A minibinder against an actinomycete HutD family protein

The site on this HutD family protein from Actinomycetes posed a mixed chemical problem. A β-strand offered backbone groups in need of hydrogen-bond partners, while greasy and charged side chains lay close together along it and on the nearby N-terminal segment. A binder had to accommodate all three.

Target sequence: MLIPSEITPVPWRNGAGTTRELAADTDPAGETRWRISVADLLEDAPFSAFPGIDRLFTALGPLRLTINGTVKDLDRGDQIRFAGEDTVSVTLDQPTRALNVMTRRGLYRAEVVLRSPAADSAENAVASIDLDGQIADVFLTALA

Starting binder, 93 residues: MEEREEMEVTEEEFYEIVARVNEEVRRRGFELLSTIVQYAGSPSEYGRFVIKIILRFRRRDEGGNEELVEVTLELYERRDGTYRLVIRTRSRR

Folding the sequences together gives this model.
């Protein structure tokens, strides 16, 4: 069980948010295969680009993403996939959070399932995250 | 098969032990496949969670069958400021 509140957040350079890196897998050359993080979104801001990375973004409260000029309104539990090269920004009515799963392009398809703590845990999840009374299970399916 | 070891360490010694485990397993003919780091975790009887490192290795035998070894190194900080390392090794054919 990964507990984000146990980690000191790292402020973004622009001051508009923070990131808690929860877990990561690297290959023998030191390159990231996947990464799981929780972001605090405090103010409207652009996202950093991550070339060669696929992102699965799970909103943990209401927010608006603009992805390559297309607006998407999300509520808690809504998910959206985008490329790390995409131009992405967030617009907020109030501070919120998001769960991010980043994978090396072509290596995995990531999935996130939100459940209550009372529900049975999945045996094949690579990580389970405690989101203050809700659990997020992260799954990775290898791509051939 | 699972083996378990516990020891008191400094934070510096923890990283030296991680490196030594990697070298020793590879010297036995295993290839490192992945390093997983977890920066968050539940507290335990050993104290506050600090970091968990999972090393995954593979070796192929003469018949082409694979043997998998996973070494999990968990570091905890006790209330007196000392650190406890727990090492678990699992193997599978």
């Amino acid at each position: 069980m990964l507990i984000p509140s146990e980690i000191t957040p790292v402020p973004w350079r622009n001051g508009a948010g923070t990131t808690r890196e929860l877990a990561a897998d690297t290959d023998p050359a030191g390159e990231t295969r996947w990464r799981i993080s929780v972001a605090d979104l405090l103010e409207d801001a652009p996202f950093s680009a991550f070339p060669g990375i696929d992102r699965l973004f799970t909103a943990l409260g209401p927010l608006r993403l603009t992805i390559n000029g297309t607006v998407k309104d999300l509520d808690r539990g809504d998910q959206i996939r985008f490329a790390g090269e995409d131009t992405v920004s967030v617009t907020l009515d109030q501070p919120t959070r998001a769960l991010n799963v980043m994978t090396r392009r072509g290596l995995y398809r990531a999935e996130v399932v939100l459940r209550s703590p009372a529900a049975d845990s999945a045996e094949n999840a690579v990580a389970s995250i405690d989101l203050d009374g809700q659990i997020a299970d992260v799954f990775l399916t290898a791509l051939a | 098969m699972e083996e378990r070891e516990e020891m008191e360490v400094t934070e510096e010694e923890f990283y030296e032990i991680v490196a030594r485990v990697n070298e020793e397993v590879r010297r036995r003919g295993f290839e490192l496949l992945s390093t997983i780091v977890q920066y968050a975790g539940s507290p335990s009887e050993y104290g506050r969670f600090v970091i968990k490192i999972i090393l995954r290795f593979r070796r192929r035998d003469e018949g082409g069958n694979e043997e998998l070894v996973e070494v999990t190194l968990e570091l905890y900080e006790r209330r007196d400021g000392t650190y406890r390392l727990v090492i678990r090794t699992r193997s599978r054919r």

All structures and outcomes here came from computation, and no affinity was measured. The starting model paired the binder's second strand with the target, joining binder Thr35, Val37 and Tyr39 to the backbone of target Thr26, Ala24 and Leu22, respectively. Each variant was built on the current lead and compared with it.

1. Ile36Met changed a residue in the pairing strand that rested against target Asp25 and Trp34. Predicted recognition of the target improved, and this variant became the current lead. Met36 touched only target Trp34, but binder Val37 gained contact with target Ala24, and binder Tyr39 hydrogen-bonded to target Glu21. Binder Ala40 traded packing against target Leu2 and Ile3 for a backbone bond to Ile3. The flexible, unbranched methionine may have let the strand settle better.

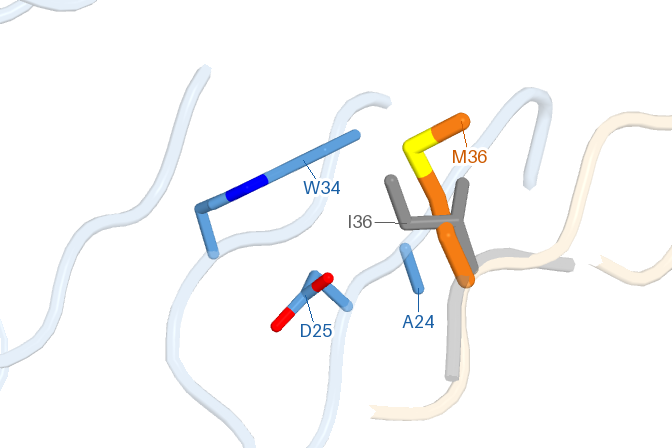
Ile36Met beside target Ala24, Asp25 and Trp34, with the old side chain gray, the new one orange and target residues blue. Only one of the repeated predictions is pictured each time, with dashes for its possible hydrogen bonds; only those that persist from model to model count as bonds in the text.

2. Ser42Trp replaced a loop serine that bonded to the backbone of target Met1 through both its own backbone and its hydroxyl. The modelled hold on the target stayed about the same, and the swap was not kept. Tryptophan retained the backbone bond and lay against target Met1 and Ile3, so new nonpolar contact perhaps just offset the lost hydroxyl bond.

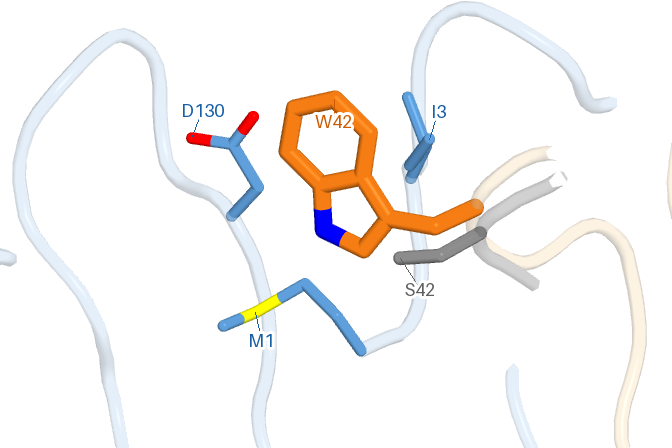
Ser42Trp with target Met1, Ile3 and Asp130.

3. Thr35Tyr altered the residue paired with the backbone of target Thr26. This variant was predicted to bind far less tightly than the current lead. It could not be placed reliably on the target, leaving no contacts to explain the loss. Threonine's small, β-branched side chain may have supported the strand where a large ring could not.

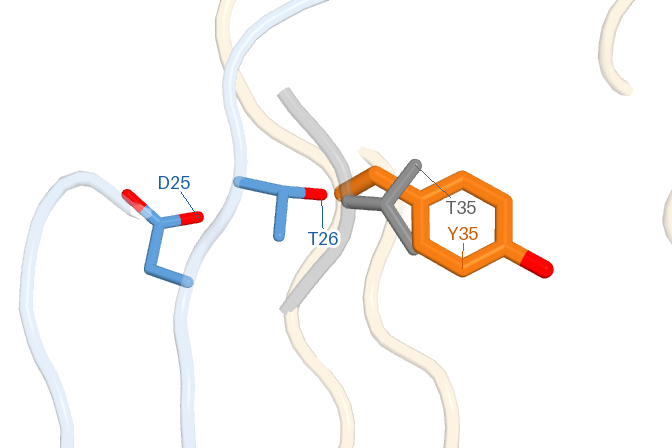
Tyr35 replacing threonine near target Asp25 and Thr26.

4. Gln38Phe changed a strand residue whose only packing partner was target Leu2. The model made this variant a tighter partner, and it took over as the current lead. The ring reached target Leu2, Ala23 and Trp34, probably covering that hydrophobic patch better than a polar amide could.

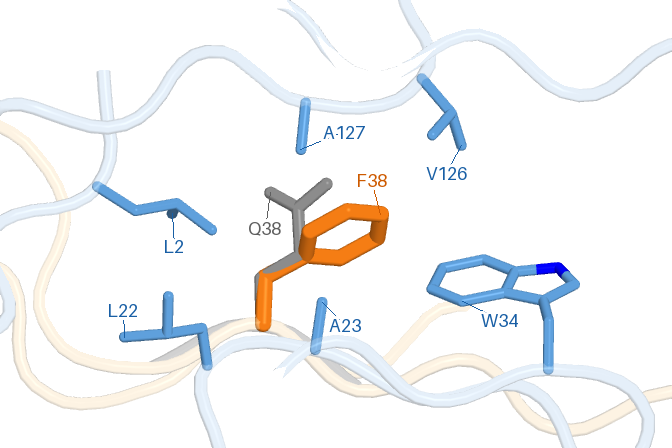
Gln38Phe among target Leu2, Leu22, Ala23, Trp34, Val126 and Ala127.

5. Leu33Trp enlarged a residue early in the strand whose backbone hydrogen-bonded to target Arg33. The model suggested that affinity remained about where it was, so the current lead stood. The indole lay against that arginine, the backbone bond survived, and binder Ser34 gained a hydrogen bond to target Asp25. Tryptophan often pairs well with arginine, and the contacts did not explain the lack of benefit.

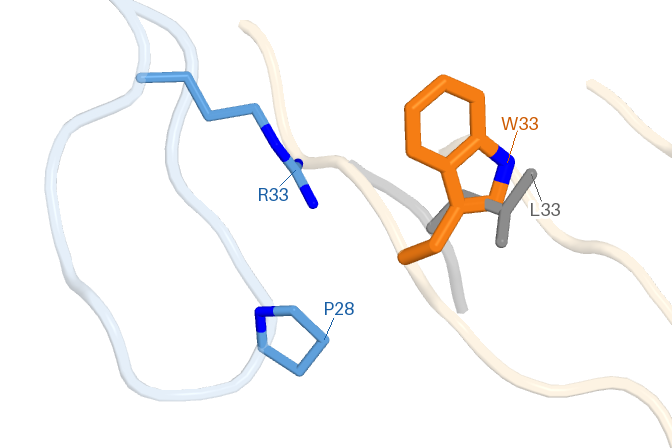
Leu33Trp next to target Pro28 and Arg33.

6. Leu33Asn, Ser34Met, Val37Ala and Ala40Ser came together. Binder Leu33 had bonded to target Arg33, and Ser34 had grazed target Asp25, Thr26 and Arg33. Binder Val37 had paired with target Ala24, while Ala40 had bonded to target Ile3 and touched Glu6 and Ile7. The predicted interaction suffered badly, and no dependable complex emerged. Asparagine and alanine favor strands less than the residues they replaced, but no single swap could be blamed.

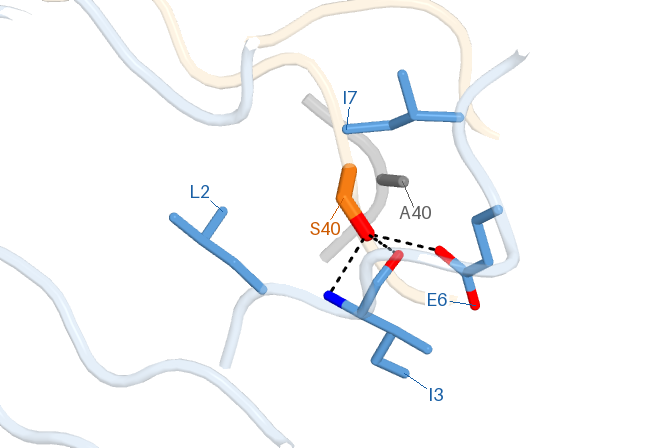
Ala40Ser with target Leu2, Ile3, Glu6 and Ile7.

7. Leu32Gln, Leu33Trp, Leu68Asp and Leu73Phe were combined. Binder Leu32 had brushed target Pro28, Leu33 had bonded to target Arg33, and the other two, in the fourth strand, had no lasting target contact. Computed recognition improved, and all four swaps entered the current lead. Gln32 still only brushed Pro28, and positions 68 and 73 still made no steady contact. Binder Trp33 lay against target Arg33 without the backbone bond, and binder Ser34 bonded to target Asp25. Binder Arg56 came near the like-charged target Arg33, while Val37 lost its packing against target Ala24. Since Leu33Trp alone had been neutral, the gain probably needed at least one other swap, perhaps acting through the binder's fold.

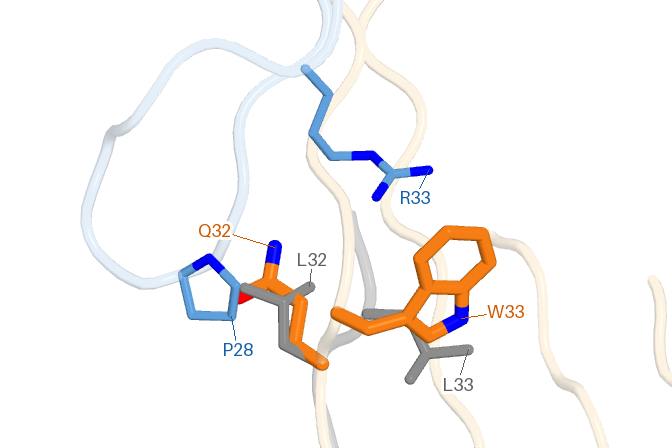
Leu33Trp and Leu32Gln near target Pro28 and Arg33.

8. Phe38Tyr added a hydroxyl to the ring that touched target Leu2, Ala23 and Trp34. The binder's predicted grip held roughly steady, and phenylalanine stayed. Tyrosine kept the first two contacts and exchanged Trp34 for a hydrogen bond to the backbone of target Val126, plausibly an even trade. Further along, binder Tyr39 lost target Ile7, and binder Ala40 gave up its Ile3 bond and Glu6 contact while gaining target Leu2.

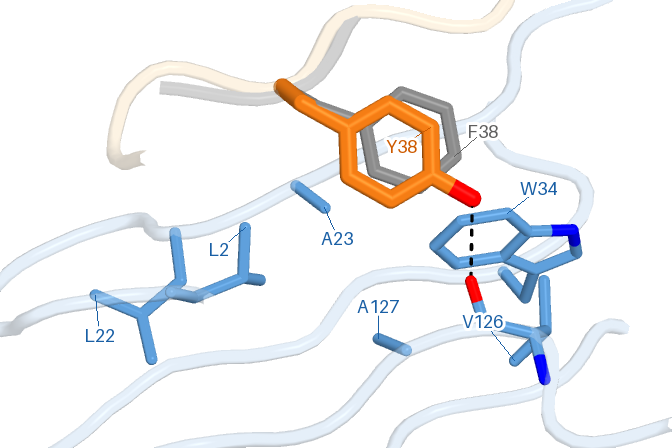
Phe38Tyr amid target Leu2, Ala23, Trp34 and Val126.

9. Val37Tyr put a ring on the residue paired with target Ala24. This variant was expected to bind about as tightly as the current lead and was not adopted. The backbone bond persisted, and the ring found no packing partner on the target, which suggested spare room with little to gain. Binder Tyr39 and Ala40 shifted much as in variant 8, with Ala40 also touching target Ile3.

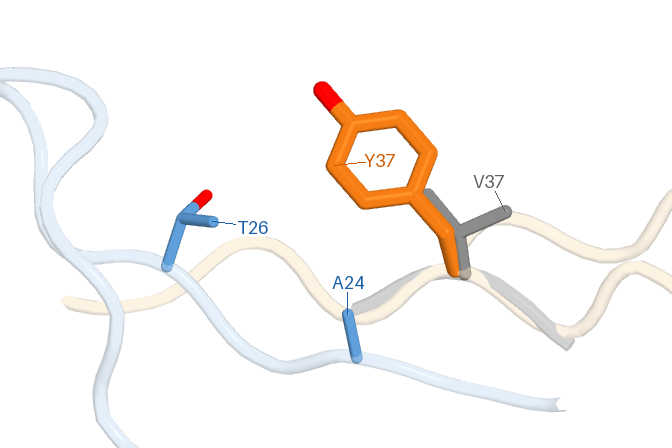
Val37Tyr alongside target Ala24 and Thr26.

10. Phe38Gln restored the starting residue in place of the ring touching target Leu2, Ala23 and Trp34. The target was predicted to find this a looser partner. Glutamine reached only Leu2, and binder Tyr39 and Ala40 shifted as in variant 9. That shift had been harmless there, so uncovering the hydrophobic patch was the likelier cause.

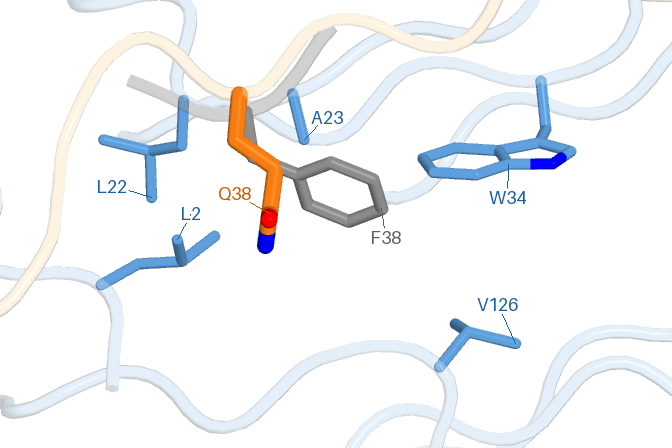
Phe38Gln facing target Leu2, Ala23 and Trp34.

11. Phe38Leu offered the same patch of target Leu2, Ala23 and Trp34 a smaller, aliphatic side chain. Modelled affinity ended lower than before. Leucine kept Leu2 and Ala23 but missed Trp34. Tyrosine had also missed it yet gained a hydrogen bond, whereas leucine had nothing in return. Hydrophobicity alone apparently fell short of what an aromatic ring provided.

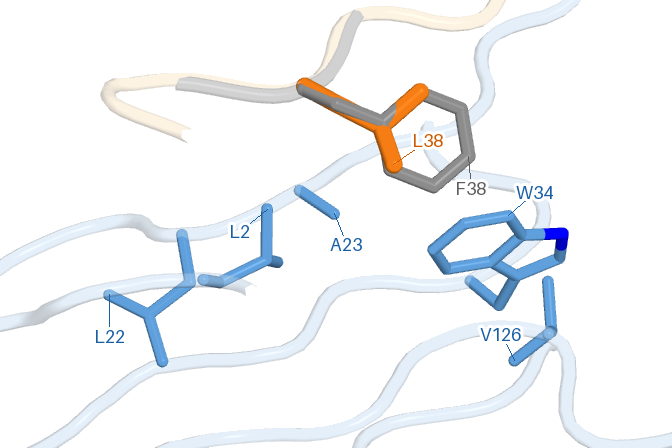
Phe38Leu with target Leu2, Ala23 and Trp34 nearby.

12. Phe38Leu was joined by Ala40Asp, Pro43Asn and Arg48Phe. Binder Phe38 had covered the hydrophobic patch, and Ala40 had met target Ile3, Glu6 and Ile7. Binder Pro43, in the loop, had grazed target Ile3, and Arg48, in the third strand, target Glu6. The computed interaction suffered heavily. Leu38 again missed target Trp34, Asp40 kept alanine's contacts, Asn43 made no steady contact, and Phe48 lay against target Ile3 and Glu6. Binder Trp33 regained its backbone bond, but Ser42 lost its hydroxyl bond to target Met1, and Arg56 lost a salt bridge to target Asp25. The drop exceeded that of Phe38Leu alone, possibly because an acid arrived beside target Glu6 as a positive charge left.

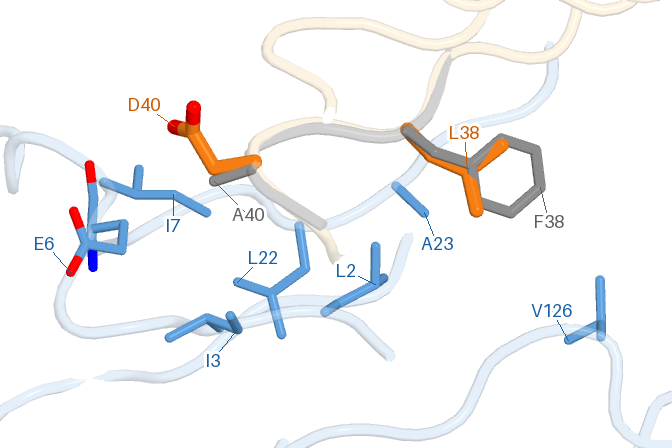
Ala40Asp and Phe38Leu with target Leu2, Ile3, Glu6, Ile7 and Ala23.

13. Trp33Phe, Phe38Leu, Tyr39Phe and Gly41Val were made at once. Binder Trp33 had rested on target Arg33, and Phe38 on the hydrophobic patch. Binder Tyr39 had paired with target Leu22 and touched Ile7 and Glu21, while Gly41 had skimmed the target's N-terminal segment. Predicted recognition was far poorer, with no trustworthy binding geometry. Beyond the cost already seen for Phe38Leu, valine may have crowded a loop suited to glycine, though this was not tested separately.

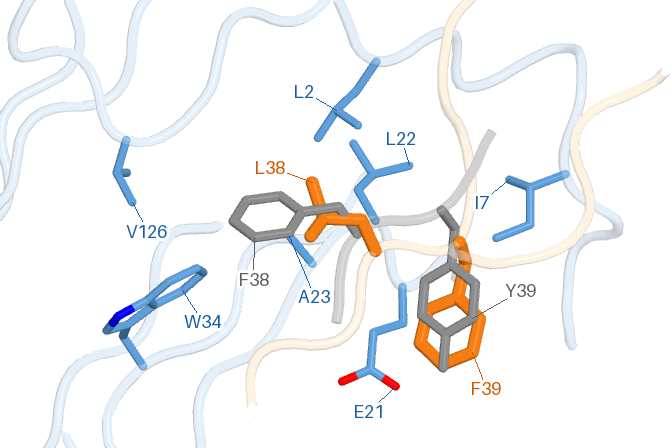
Tyr39Phe and Phe38Leu near target Leu2, Ile7, Glu21, Leu22 and Trp34.

14. Gln32Leu and Met36Ile, both reversions, accompanied Phe38Arg and Ala40Val. Binder Gln32 had brushed target Pro28, and Met36 by now touched both target Asp25 and Trp34. Binder Phe38 had covered the patch, and Ala40 had sat against target Glu6 and Ile7. The modelled hold loosened sharply, and the binder's position became uncertain. A charge on the hydrophobic patch was a plausible cause, but the swaps' effects could not be separated.

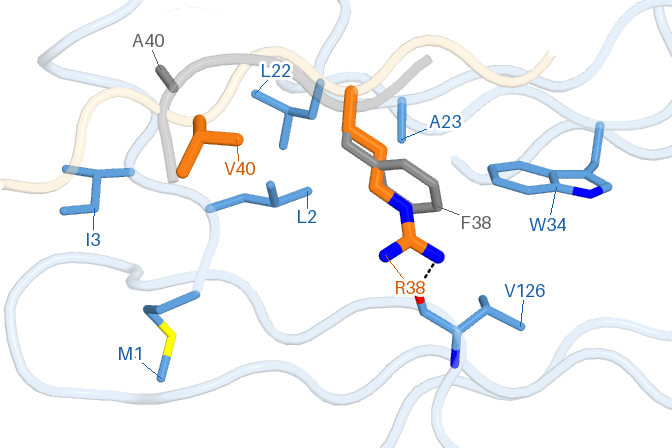
Ala40Val and Phe38Arg among target Met1, Leu2, Ile3, Ala23 and Trp34.

15. Trp33Ile, Thr35Phe, Tyr39Pro and Glu70Tyr formed one variant. Binder Trp33 had touched target Arg33, Thr35 and Tyr39 had paired with target Thr26 and Leu22, and Glu70 had no steady partner on the target. It was predicted to bind much less tightly, and no credible docking was found. Proline lacks the backbone NH used in strand pairing, and a ring at position 35 had already fared poorly, so either could have contributed.

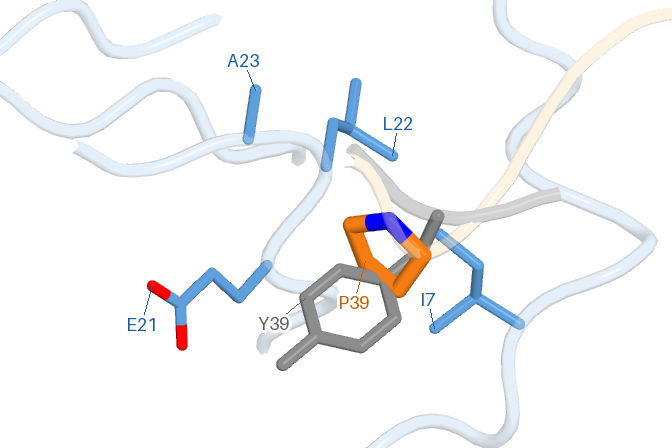
Tyr39Pro beside target Ile7, Glu21, Leu22 and Ala23.

16. Ser34Ala removed the hydroxyl that bonded to target Asp25. The model made this binder a far looser partner. Alanine only skimmed target Asp25, Thr26 and Arg33, and binder Arg56 lost both its salt bridge to Asp25 and its proximity to Arg33. The serine probably helped organize a small polar network around the carboxylate, which would explain so large a cost for one oxygen.

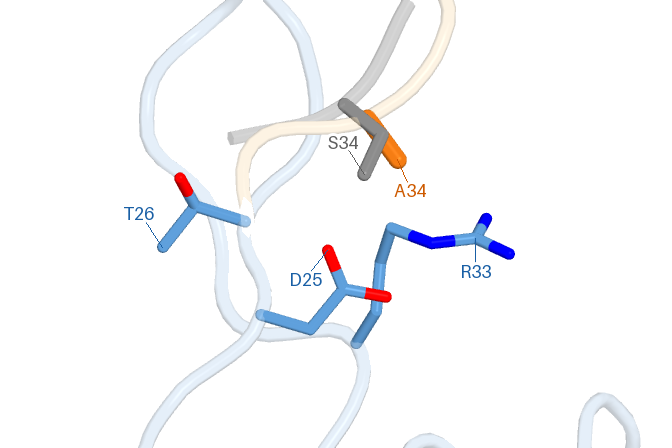
Ser34Ala with target Asp25, Thr26 and Arg33.

17. Val37Asp placed an acid at the position paired with target Ala24. The model suggested much lower affinity than before. The backbone bond remained, and neighboring contacts shifted just as with the neutral Val37Tyr, so they did not explain the difference. Unlike valine and tyrosine, aspartate is a poor strand former, and its charge may also have been unwelcome along this acidic stretch of the target.

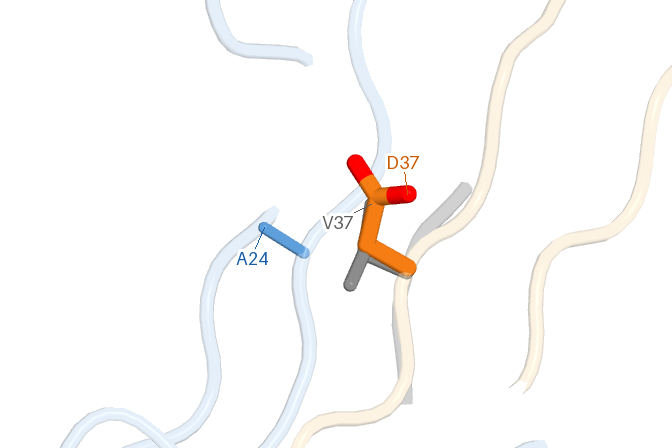
Val37Asp opposite target Ala24.

18. Tyr39His changed the ring that touched target Ile7, Glu21 and Leu22, at a position paired with the Leu22 backbone. The predicted interaction was essentially unaffected, and tyrosine was retained. Histidine preserved all these contacts and hydrogen-bonded to target Glu21, suggesting that a smaller polar ring could do the same job.

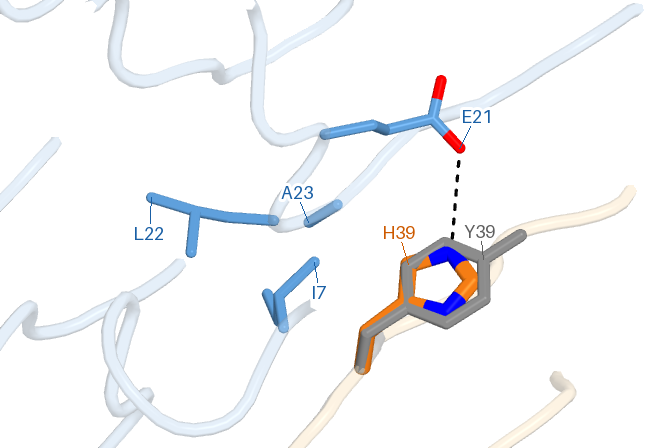
Tyr39His near target Ile7, Glu21, Leu22 and Ala23.

The best design overall was variant 7, carrying Leu32Gln, Leu33Trp, Ile36Met, Gln38Phe, Leu68Asp and Leu73Phe. It was predicted to bind far better than the starting binder, with a confidently modelled interface.

Final sequence: MEEREEMEVTEEEFYEIVARVNEEVRRRGFEQWSTMVFYAGSPSEYGRFVIKIILRFRRRDEGGNEEDVEVTFELYERRDGTYRLVIRTRSRR

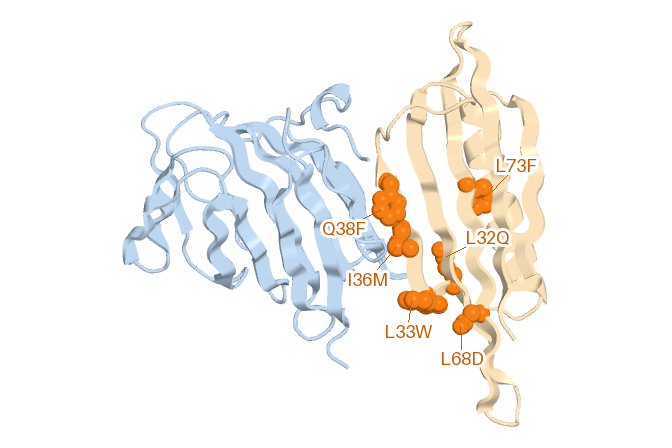
The whole final complex, with the target pale blue, the binder pale orange and side chains that differ from the start as orange spheres.

The predictions favored a binder whose positions 35, 37 and 39 paired with the backbone of target Thr26, Ala24 and Leu22, with loop residues Ala40 and Ser42 bonding to target Ile3 and Met1. The clearest side-chain preferences were an aromatic ring at binder position 38, either phenylalanine or tyrosine, over target Leu2 and Ala23; methionine rather than isoleucine at 36, against target Trp34; and serine at 34, sharing target Asp25 with binder Arg56. Threonine suited position 35. There was latitude for valine or tyrosine at 37, tyrosine or histidine at 39, leucine or tryptophan at 33, and serine or tryptophan at 42, so added contact did not by itself improve predicted binding.

The models disfavored tyrosine at binder position 35, aspartate at 37, glutamine or leucine at 38, and losing the hydroxyl at 34. Proline in the pairing strand, arginine on the hydrophobic patch and an acid beside target Glu6 also looked risky, although each appeared only alongside other swaps.